Side-chain changes at the interface between an antibody Fv and a DUF2218 protein

The starting design was an antibody Fv modelled against a DUF2218 domain-containing protein from Hyphomicrobiales, where it lay across a surface of helices and adjoining loops.

Target sequence: MIKARTTVATPAASKYLQQLCKHFAHKAPATFDTKQGRVEFPFGLCELEARDNELAISCDSPDDLSMSKMQGVVGGHLERFAWREKLQVRWDQVHWDSGSDA

Starting design: VH: QVQLQQSGAELARPGASVKLSCKASGYTSTDSFTSWVKQRTGQGLEWIGENFPEFDYTYHNEKFRGKATLTADKSSSTAYVQLSSLTSEDSAVYFCARLDLRTREIYWGQGTLVTVSA VL: DVLMTQTPLSLPVSLGDQASISCRSSQSLLGRNGNNMLEWYLQKPGQSPKLLIYKGSNRASGVPDRFSGSGSGTDFTLKISRVEAEDLGVYYCFQVLQLPNTFGGGTKLEIK

Computed backbone of the complex, before any changes:
């Protein structure tokens, strides 16, 4: 599994979290409240956390191609919903070995 | 047996708009991205953007902002690119390509020639 | 945007020769798990592009083993061990790591 994260500075983190999850819930399994969200895309898992002044998004994908599409879809929608704030989503590369201990 | 069939050649005047289509048949997949590529005669390939209609996703290369608009019709498995405010610089062959995320296969259409003449 | 620079622009060869085409990116194409997000395409005259190599070095299905891709990060090479007449056309490198995705300028392989 490949992991990526972004944190986006915004006073409206919970608003965007809910907009994203509501939008994607029409297309994919999603659960969310005002502080946390989870969406199961065909290209991986996306988890969201609304903090006081930032929205944290963490994604897990099976490979680089799926992660590229995940970032496009999730980042693109956030930038579109937050066009008034002109948010730019920048993804940090996070690589860790989760091992085989289940 | 996946086939991408692109719409026929277009002859247009400067200032007009055209809408090109790319229809997939033979295999239906909702987990597919469609991209568009421009090639002027004797020139290289330019990537226009991509679309993933299942999740209402579109990305436009900034070089084509205001020129090219990507849309899709999920029910007919058809992707579109609309070219607006045409000039001679828009005369080119336009290819579509479809990437199936499940199989990782990429399929190409045959290309559509657009000719803009004054 | 990631700039992709191919050399040479034109590559005249005799049949049976080895051919080597270079692609250099302005930024590293290494993905999150160390895969090079670089593809090679061949476009024959009058045809759509055809995928030859993905992830820098993996041959696509049906591509002869005389084609090989190598390199990492910012410097990539496509080699054809014995050029055949069917190999004529223009070769493009293409990066799929960052949006917008970008092509190299192309290398025309000519039999001479």
């Amino acid at each position: 599994m490949i992991k990526a994260r972004t944190t986006v500075a915004t006073p409206a983190a919970s608003k965007y979290l809910q907009q994203l999850c509501k939008h994607f819930a029409h297309k994919a399994p999603a659960t969310f409240d005002t502080k946390q969200g989870r969406v199961e895309f065909p290209f991986g898992l996306c988890e969201l956390e609304a903090r006081d002044n930032e929205l944290a998004i963490s994604c897990d994908s099976p490979d680089d191609l799926s992660m590229s599409k995940m970032q496009g879809v999730v980042g693109g929608h956030l930038e579109r919903f937050a066009w008034r704030e002109k948010l730019q989503v920048r993804w940090d590369q996070v690589h860790w070995d989760s091992g085989s201990d289940a | 047996q996946v086939q991408l069939q692109q719409s026929g050649a277009e002859l247009a005047r400067p200032g007009a708009s055209v809408k090109l289509s790319c229809k997939a048949s033979g295999y239906t997949s909702t987990d597919s991205f469609t991209s568009w590529v421009k090639q002027r005669t004797g020139q290289g390939l330019e990537w226009i953007g991509e679309n993933f209609p299942e999740f209402d996703y579109t990305y436009h290369n900034e070089k084509f902002r205001g020129k090219a608009t990507l849309t899709a019709d999920k029910s007919s498995s058809t992707a579109y690119v609309q070219l607006s405010s045409l000039t001679s610089e828009d005369s080119a062959v336009y290819f579509c390509a479809r990437l199936d995320l499940r199989t990782r296969e990429i399929y190409w259409g045959q290309g559509t020639l657009v000719t803009v003449s004054a | 945007d990631v700039l992709m620079t191919q050399t040479p622009l034109s590559l005249p060869v005799s049949l049976g020769d080895q051919a080597s085409i270079s692609c250099r990116s302005s930024q590293s194409l290494l993905g999150r798990n160390g895969n090079n997000m670089l593809e090679w395409y061949l476009q024959k005259p009058g045809q759509s592009p055809k995928l030859l190599i993905y992830k820098g070095s993996n041959r696509a299905s049906g591509v002869p083993d005389r084609f090989s891709g190598s390199g990492s990060g910012t410097d990539f090479t496509l080699k054809i061990s014995r050029v055949e007449a069917e190999d004529l056309g223009v070769y493009y490198c293409f990066q799929v790591l960052q949006l917008p995705n970008t092509f190299g300028g192309g290398t025309k392989l000519e039999i001479k």

Antibody residues carry the prefix H: (heavy) or L: (light), target residues carry none, and numbering is sequential along each chain. In CDR-H2, H:F55 lay against K27, A28 and F41 to F43, while H:Y57 covered G72 and V73. Salt bridges joined H:E50 to K69, H:D56 to R80 and H:R104 to D63. CDR-H3 rested on L65, and CDR-L1 reached I2 and D64. All structures, and the direction of every shift in binding, came from computation and were not checked by experiment. Each round modified the best design so far, called the parent.

In round 1, H:F55→L/H:Y57→K/H:R104→K greatly underperformed the starting design in silico. The variant could not be placed reliably on the target. It lacked two aromatic contact residues and altered the partner of D63, but these effects could not be separated.

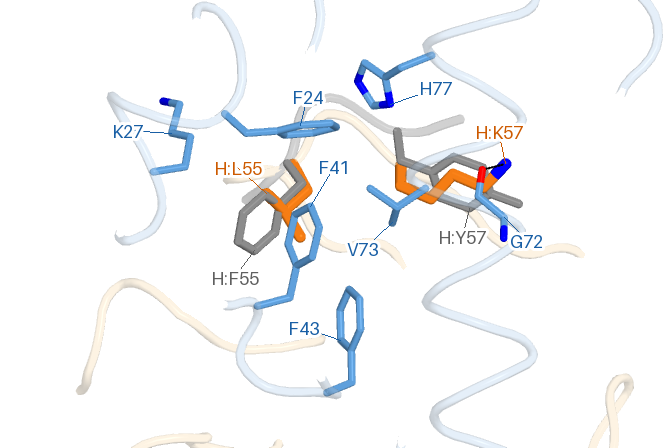
H:F55→L/H:Y57→K near F41, F43, V73 and H77, with old side chains in gray, new ones in orange and target residues in blue. These views use one predicted model apiece and draw its polar contacts as dashes; a bond that most other predictions lack is treated as absent in the text.

Round 2 tried H:F33→I/H:Y57→I/H:R104→L, and predicted affinity was far lower. No dependable binding arrangement emerged. Aliphatic side chains had replaced the rings lying on K69 and V73, and leucine could not retain the salt bridge to D63. Any of these losses may have contributed.

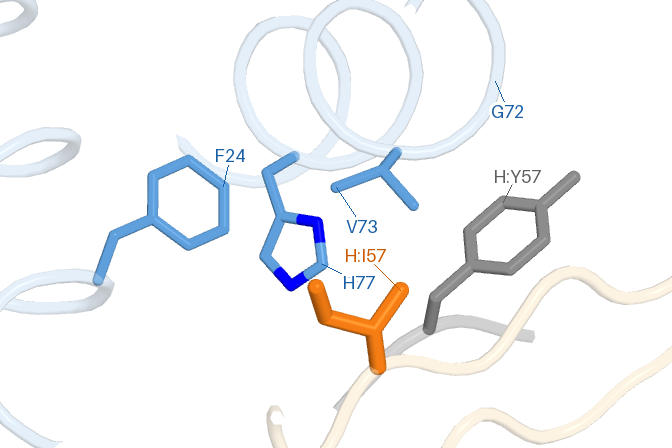
H:Y57→I beside F24, G72, V73 and H77.

With H:F55→L/H:L101→I/L:N101→Y in round 3, the modelled interface improved, and the variant became the parent. H:L55 left K27, A28 and P42 to sit among F24, F41 and F43, keeping its backbone hydrogen bond to H77. H:I101 retained only L65, while H:F33 gained F43 and V73. Where asparagine had made no lasting contact, L:Y101 hydrogen-bonded to S68 and K69. Tyrosine's longer reach and leucine's fit among the phenylalanines both plausibly helped, although neither was tested alone.

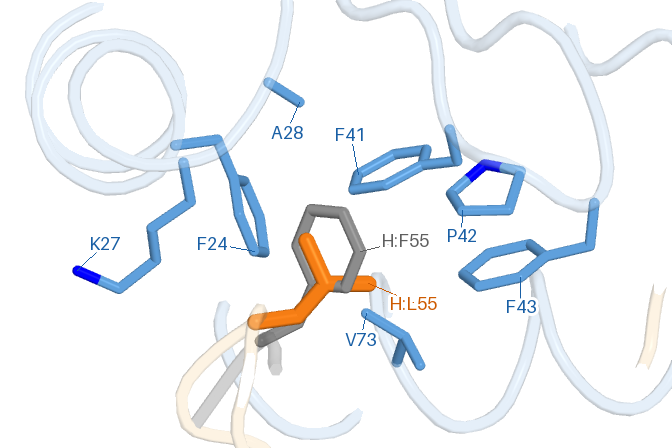
H:F55→L with F24, K27, F41, P42 and F43.

The single change of round 4, H:D56→N, was predicted to be damaging. Aspartate had lain against H23 and K27 and paired with R80, whereas asparagine only grazed H23 and H77. The neighbouring H:L55 also lost its bond to H77. Since the two side chains are similar in size, the negative charge probably anchored this loop.

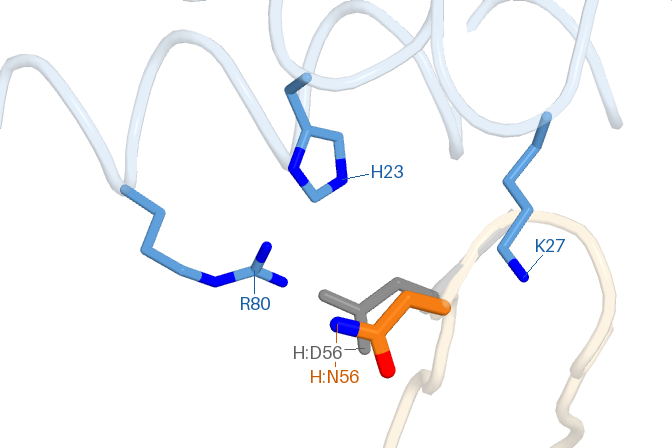
H:D56→N near H23, K27 and R80.

Round 5 introduced L:N35→D/L:V96→P, which outperformed the parent in silico and was carried forward. Valine had scarcely reached S68, but L:P96 made a backbone hydrogen bond to it, and L:R32 gained contacts with A4 and D92. L:D35 replaced a faint contact with D64 by a close approach of like charges. Proline may have shaped CDR-L3 well enough to offset that repulsion, though the individual contributions remained unknown.

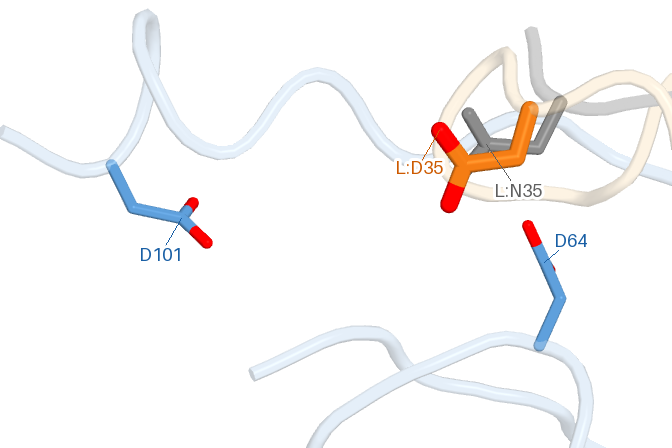
L:N35→D with the target's D64 and D101.

For L:G31→S/L:D35→Y in round 6, predicted affinity was lower. Serine added a hydrogen bond to D64, and tyrosine removed the like charge while making little contact itself. However, L:R32 and L:N33 lost their backbone bonds to D64, although L:N33 formed another hydrogen bond to it. The original backbone arrangement was apparently worth more than the new bonds.

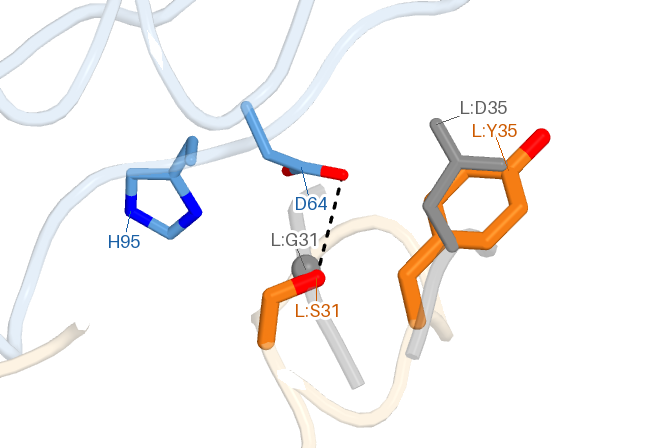
L:G31→S/L:D35→Y near D64 and H95.

In round 7, H:F33→D/H:E50→Q/H:Y57→I was predicted to be severely damaging. The complex was too uncertain for its contacts to be read. The changes had removed both rings resting on V73, together with the glutamate that paired with K69.

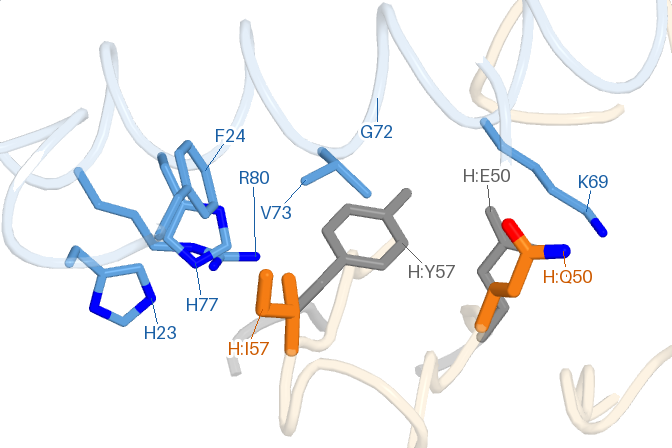
H:E50→Q/H:Y57→I with K69, G72, V73 and H77.

Round 8 made only H:F33→M, and the modelled interface deteriorated sharply. Phenylalanine had spanned F43, K69 and V73, but methionine kept just K69. Elsewhere, H:Y57 lost H77 and L:P96 lost its bond to S68. Hydrophobicity alone seemed insufficient at a position where a broad, rigid ring had bridged separate parts of the target.

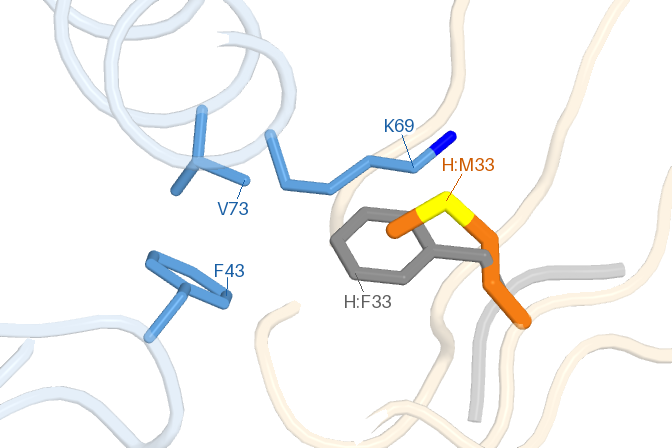
H:F33→M among F43, K69 and V73.

L:N33→G, in round 9, was predicted to be advantageous and gave the next parent. The position gave up its contact with I2 but kept its backbone bond to D64, and L:G34 and L:D35 now formed backbone bonds to D64 as well. Glycine permits turns that are strained for other residues, and it probably let CDR-L1 close around this aspartate.

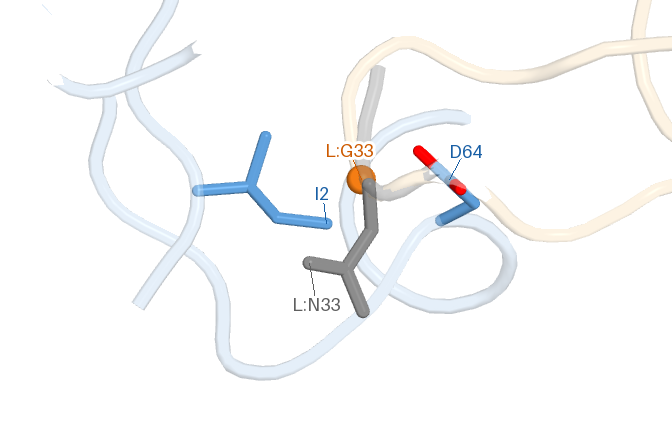
L:N33→G beside I2 and D64.

In round 10, L:M37→L was predicted to be tolerated, without clear gain, so the parent was kept. Methionine had touched both D64 and L65, and leucine reached only D64. L65 also lost H:L99 and H:I101 but gained L:P96, suggesting that the packing around it could be redistributed.

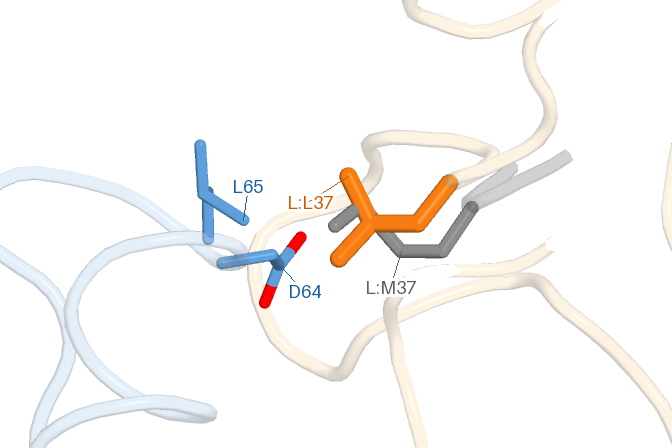
L:M37→L next to D64 and L65.

Round 11 tested H:Y57→L, which underperformed in silico by a wide margin. Leucine kept V73 and H77 but exchanged G72 for F24. Meanwhile, H:L55 lost F24 and its bond to H77, and H:D56 lost H23. The flat tyrosine ring, lying over a helical glycine, may have held the whole of CDR-H2 in register.

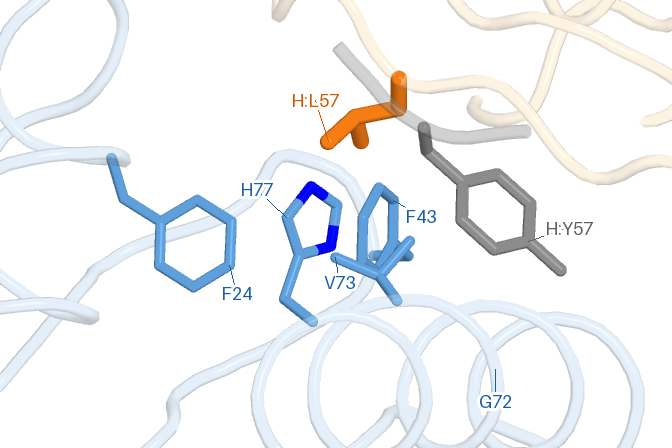
H:Y57→L with F24, G72, V73 and H77.

Predicted affinity was lower for H:F33→D in round 12. Aspartate traded the ring's packing against F43, K69 and V73 for a salt bridge to K69, and L:Y101 lost its hydrogen bond to that lysine. The charge pair may have offered some compensation, but as with methionine, the position no longer covered F43 and V73.

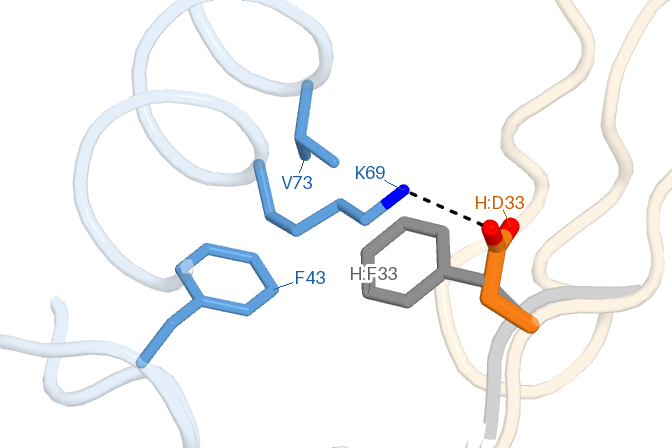
H:F33→D among F43, K69 and V73.

H:D31→L left predicted affinity essentially unchanged in round 13 and was not retained. Both side chains rested on P42, which suggested that this contact did not depend on charge. Losses elsewhere, including the bond from L:Y101 to K69, carried no evident net cost.

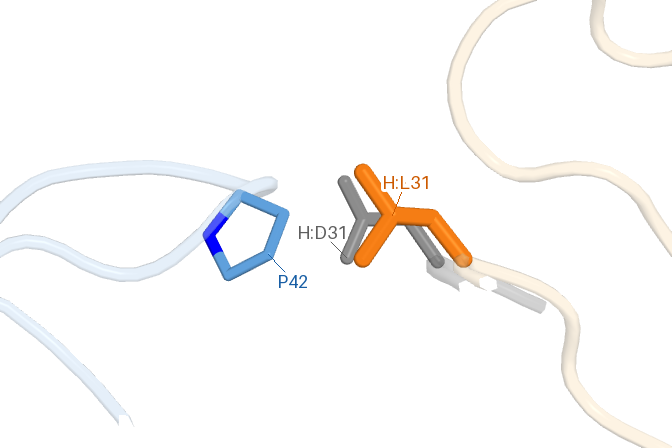
H:D31→L beside P42.

Round 14 combined H:L99→G/H:I101→T/L:Y101→K, and the modelled interface deteriorated. Glycine lost L65, threonine left F43 and L65 and merely brushed K69, and lysine replaced none of tyrosine's bonds to S68 and K69. The salt bridge from H:E50 to K69 also disappeared. Reduced nonpolar cover and an added positive charge near K69 were both possible causes.

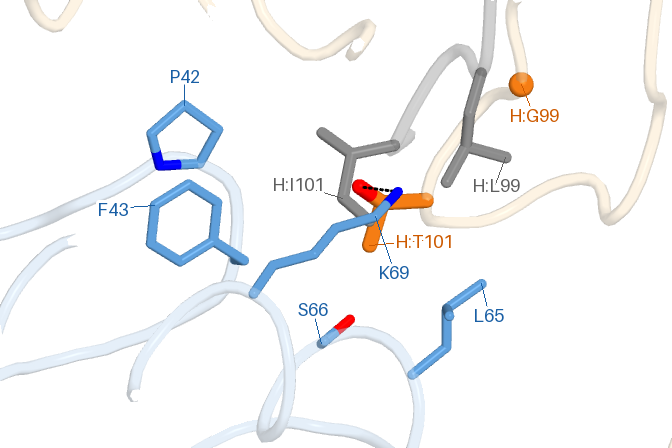
H:L99→G/H:I101→T near F43, L65, S66 and K69.

In round 15, H:Y57→R/H:R104→K/L:L97→R gave a far lower predicted affinity. No trustworthy placement was found. Arginine seemed ill suited to the nonpolar patch at G72 and V73, but the accompanying changes also affected residues that had bonded to D63, S66 and S68.

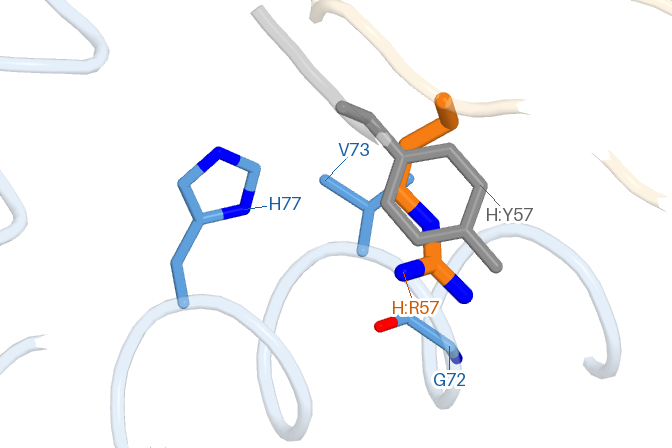
H:Y57→R with G72, V73 and H77.

H:F33→Y/H:D56→H/H:Y57→R, the variant of round 16, underperformed heavily in silico. Its position on the target was unresolved. Losing the charge of H:D56 and the ring of H:Y57 had each been unfavorable alone, so the result said little about tyrosine in place of H:F33.

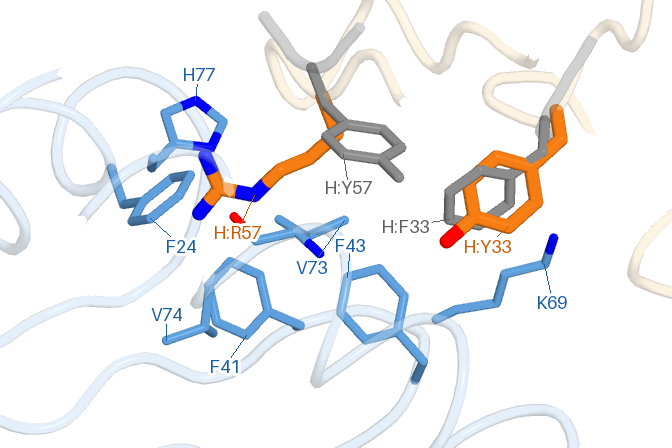
H:F33→Y/H:Y57→R, laid onto the parent's pose, near F43, K69, V73 and H77.

In round 17, H:L99→P/L:G33→A was predicted to be strongly damaging. Proline lost the contact with L65, while alanine touched I2 and kept the backbone bond to D64. H:D31 and H:R102 lost P42, and H:R104 lost its bond to S66. This pattern was consistent with proline distorting CDR-H3, although a cost from alanine could not be excluded.

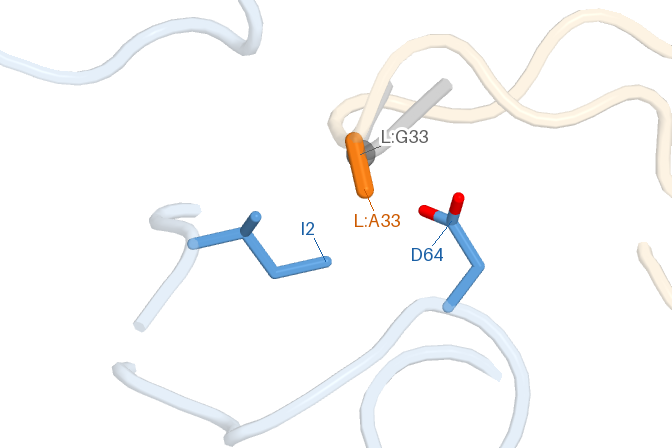
L:G33→A beside I2 and D64.

The best design overall was therefore that of round 9, carrying H:F55→L/H:L101→I/L:N33→G/L:N35→D/L:V96→P/L:N101→Y. It far outperformed the starting design in silico, and its interface was predicted with confidence.

Final design: VH: QVQLQQSGAELARPGASVKLSCKASGYTSTDSFTSWVKQRTGQGLEWIGENFPELDYTYHNEKFRGKATLTADKSSSTAYVQLSSLTSEDSAVYFCARLDIRTREIYWGQGTLVTVSA VL: DVLMTQTPLSLPVSLGDQASISCRSSQSLLGRGGDNMLEWYLQKPGQSPKLLIYKGSNRASGVPDRFSGSGSGTDFTLKISRVEAEDLGVYYCFQPLQLPYTFGGGTKLEIK

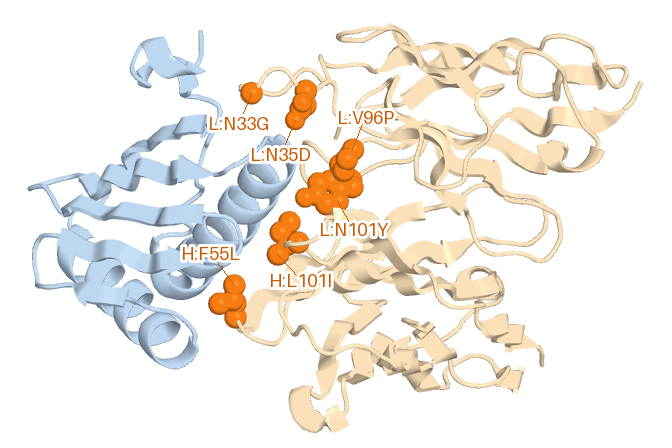
The whole final complex, with the target in pale blue, the antibody in pale orange and side chains that differ from the start as orange spheres.

Against this target, the predictions most clearly favored aromatic rings at H:F33, over F43, K69 and V73, and at H:Y57, over G72, V73 and H77, with an acidic H:D56 facing R80. They also favored a flexible L:G33, which appeared to let the CDR-L1 backbone surround D64. Evidence from combined changes supported leucine at H:55 among the target's phenylalanines, aliphatic side chains at H:99 and H:101 over L65, and L:P96 and L:Y101 beside S68. The salt bridges of H:E50 and H:R104 persisted in the best design but were never tested alone, while H:31 and L:37 each tolerated leucine. The predictions argued against replacing either central ring with an aliphatic or charged residue, neutralizing H:D56, stripping nonpolar side chains from CDR-H3, or trading the backbone bonds to D64 for side-chain bonds.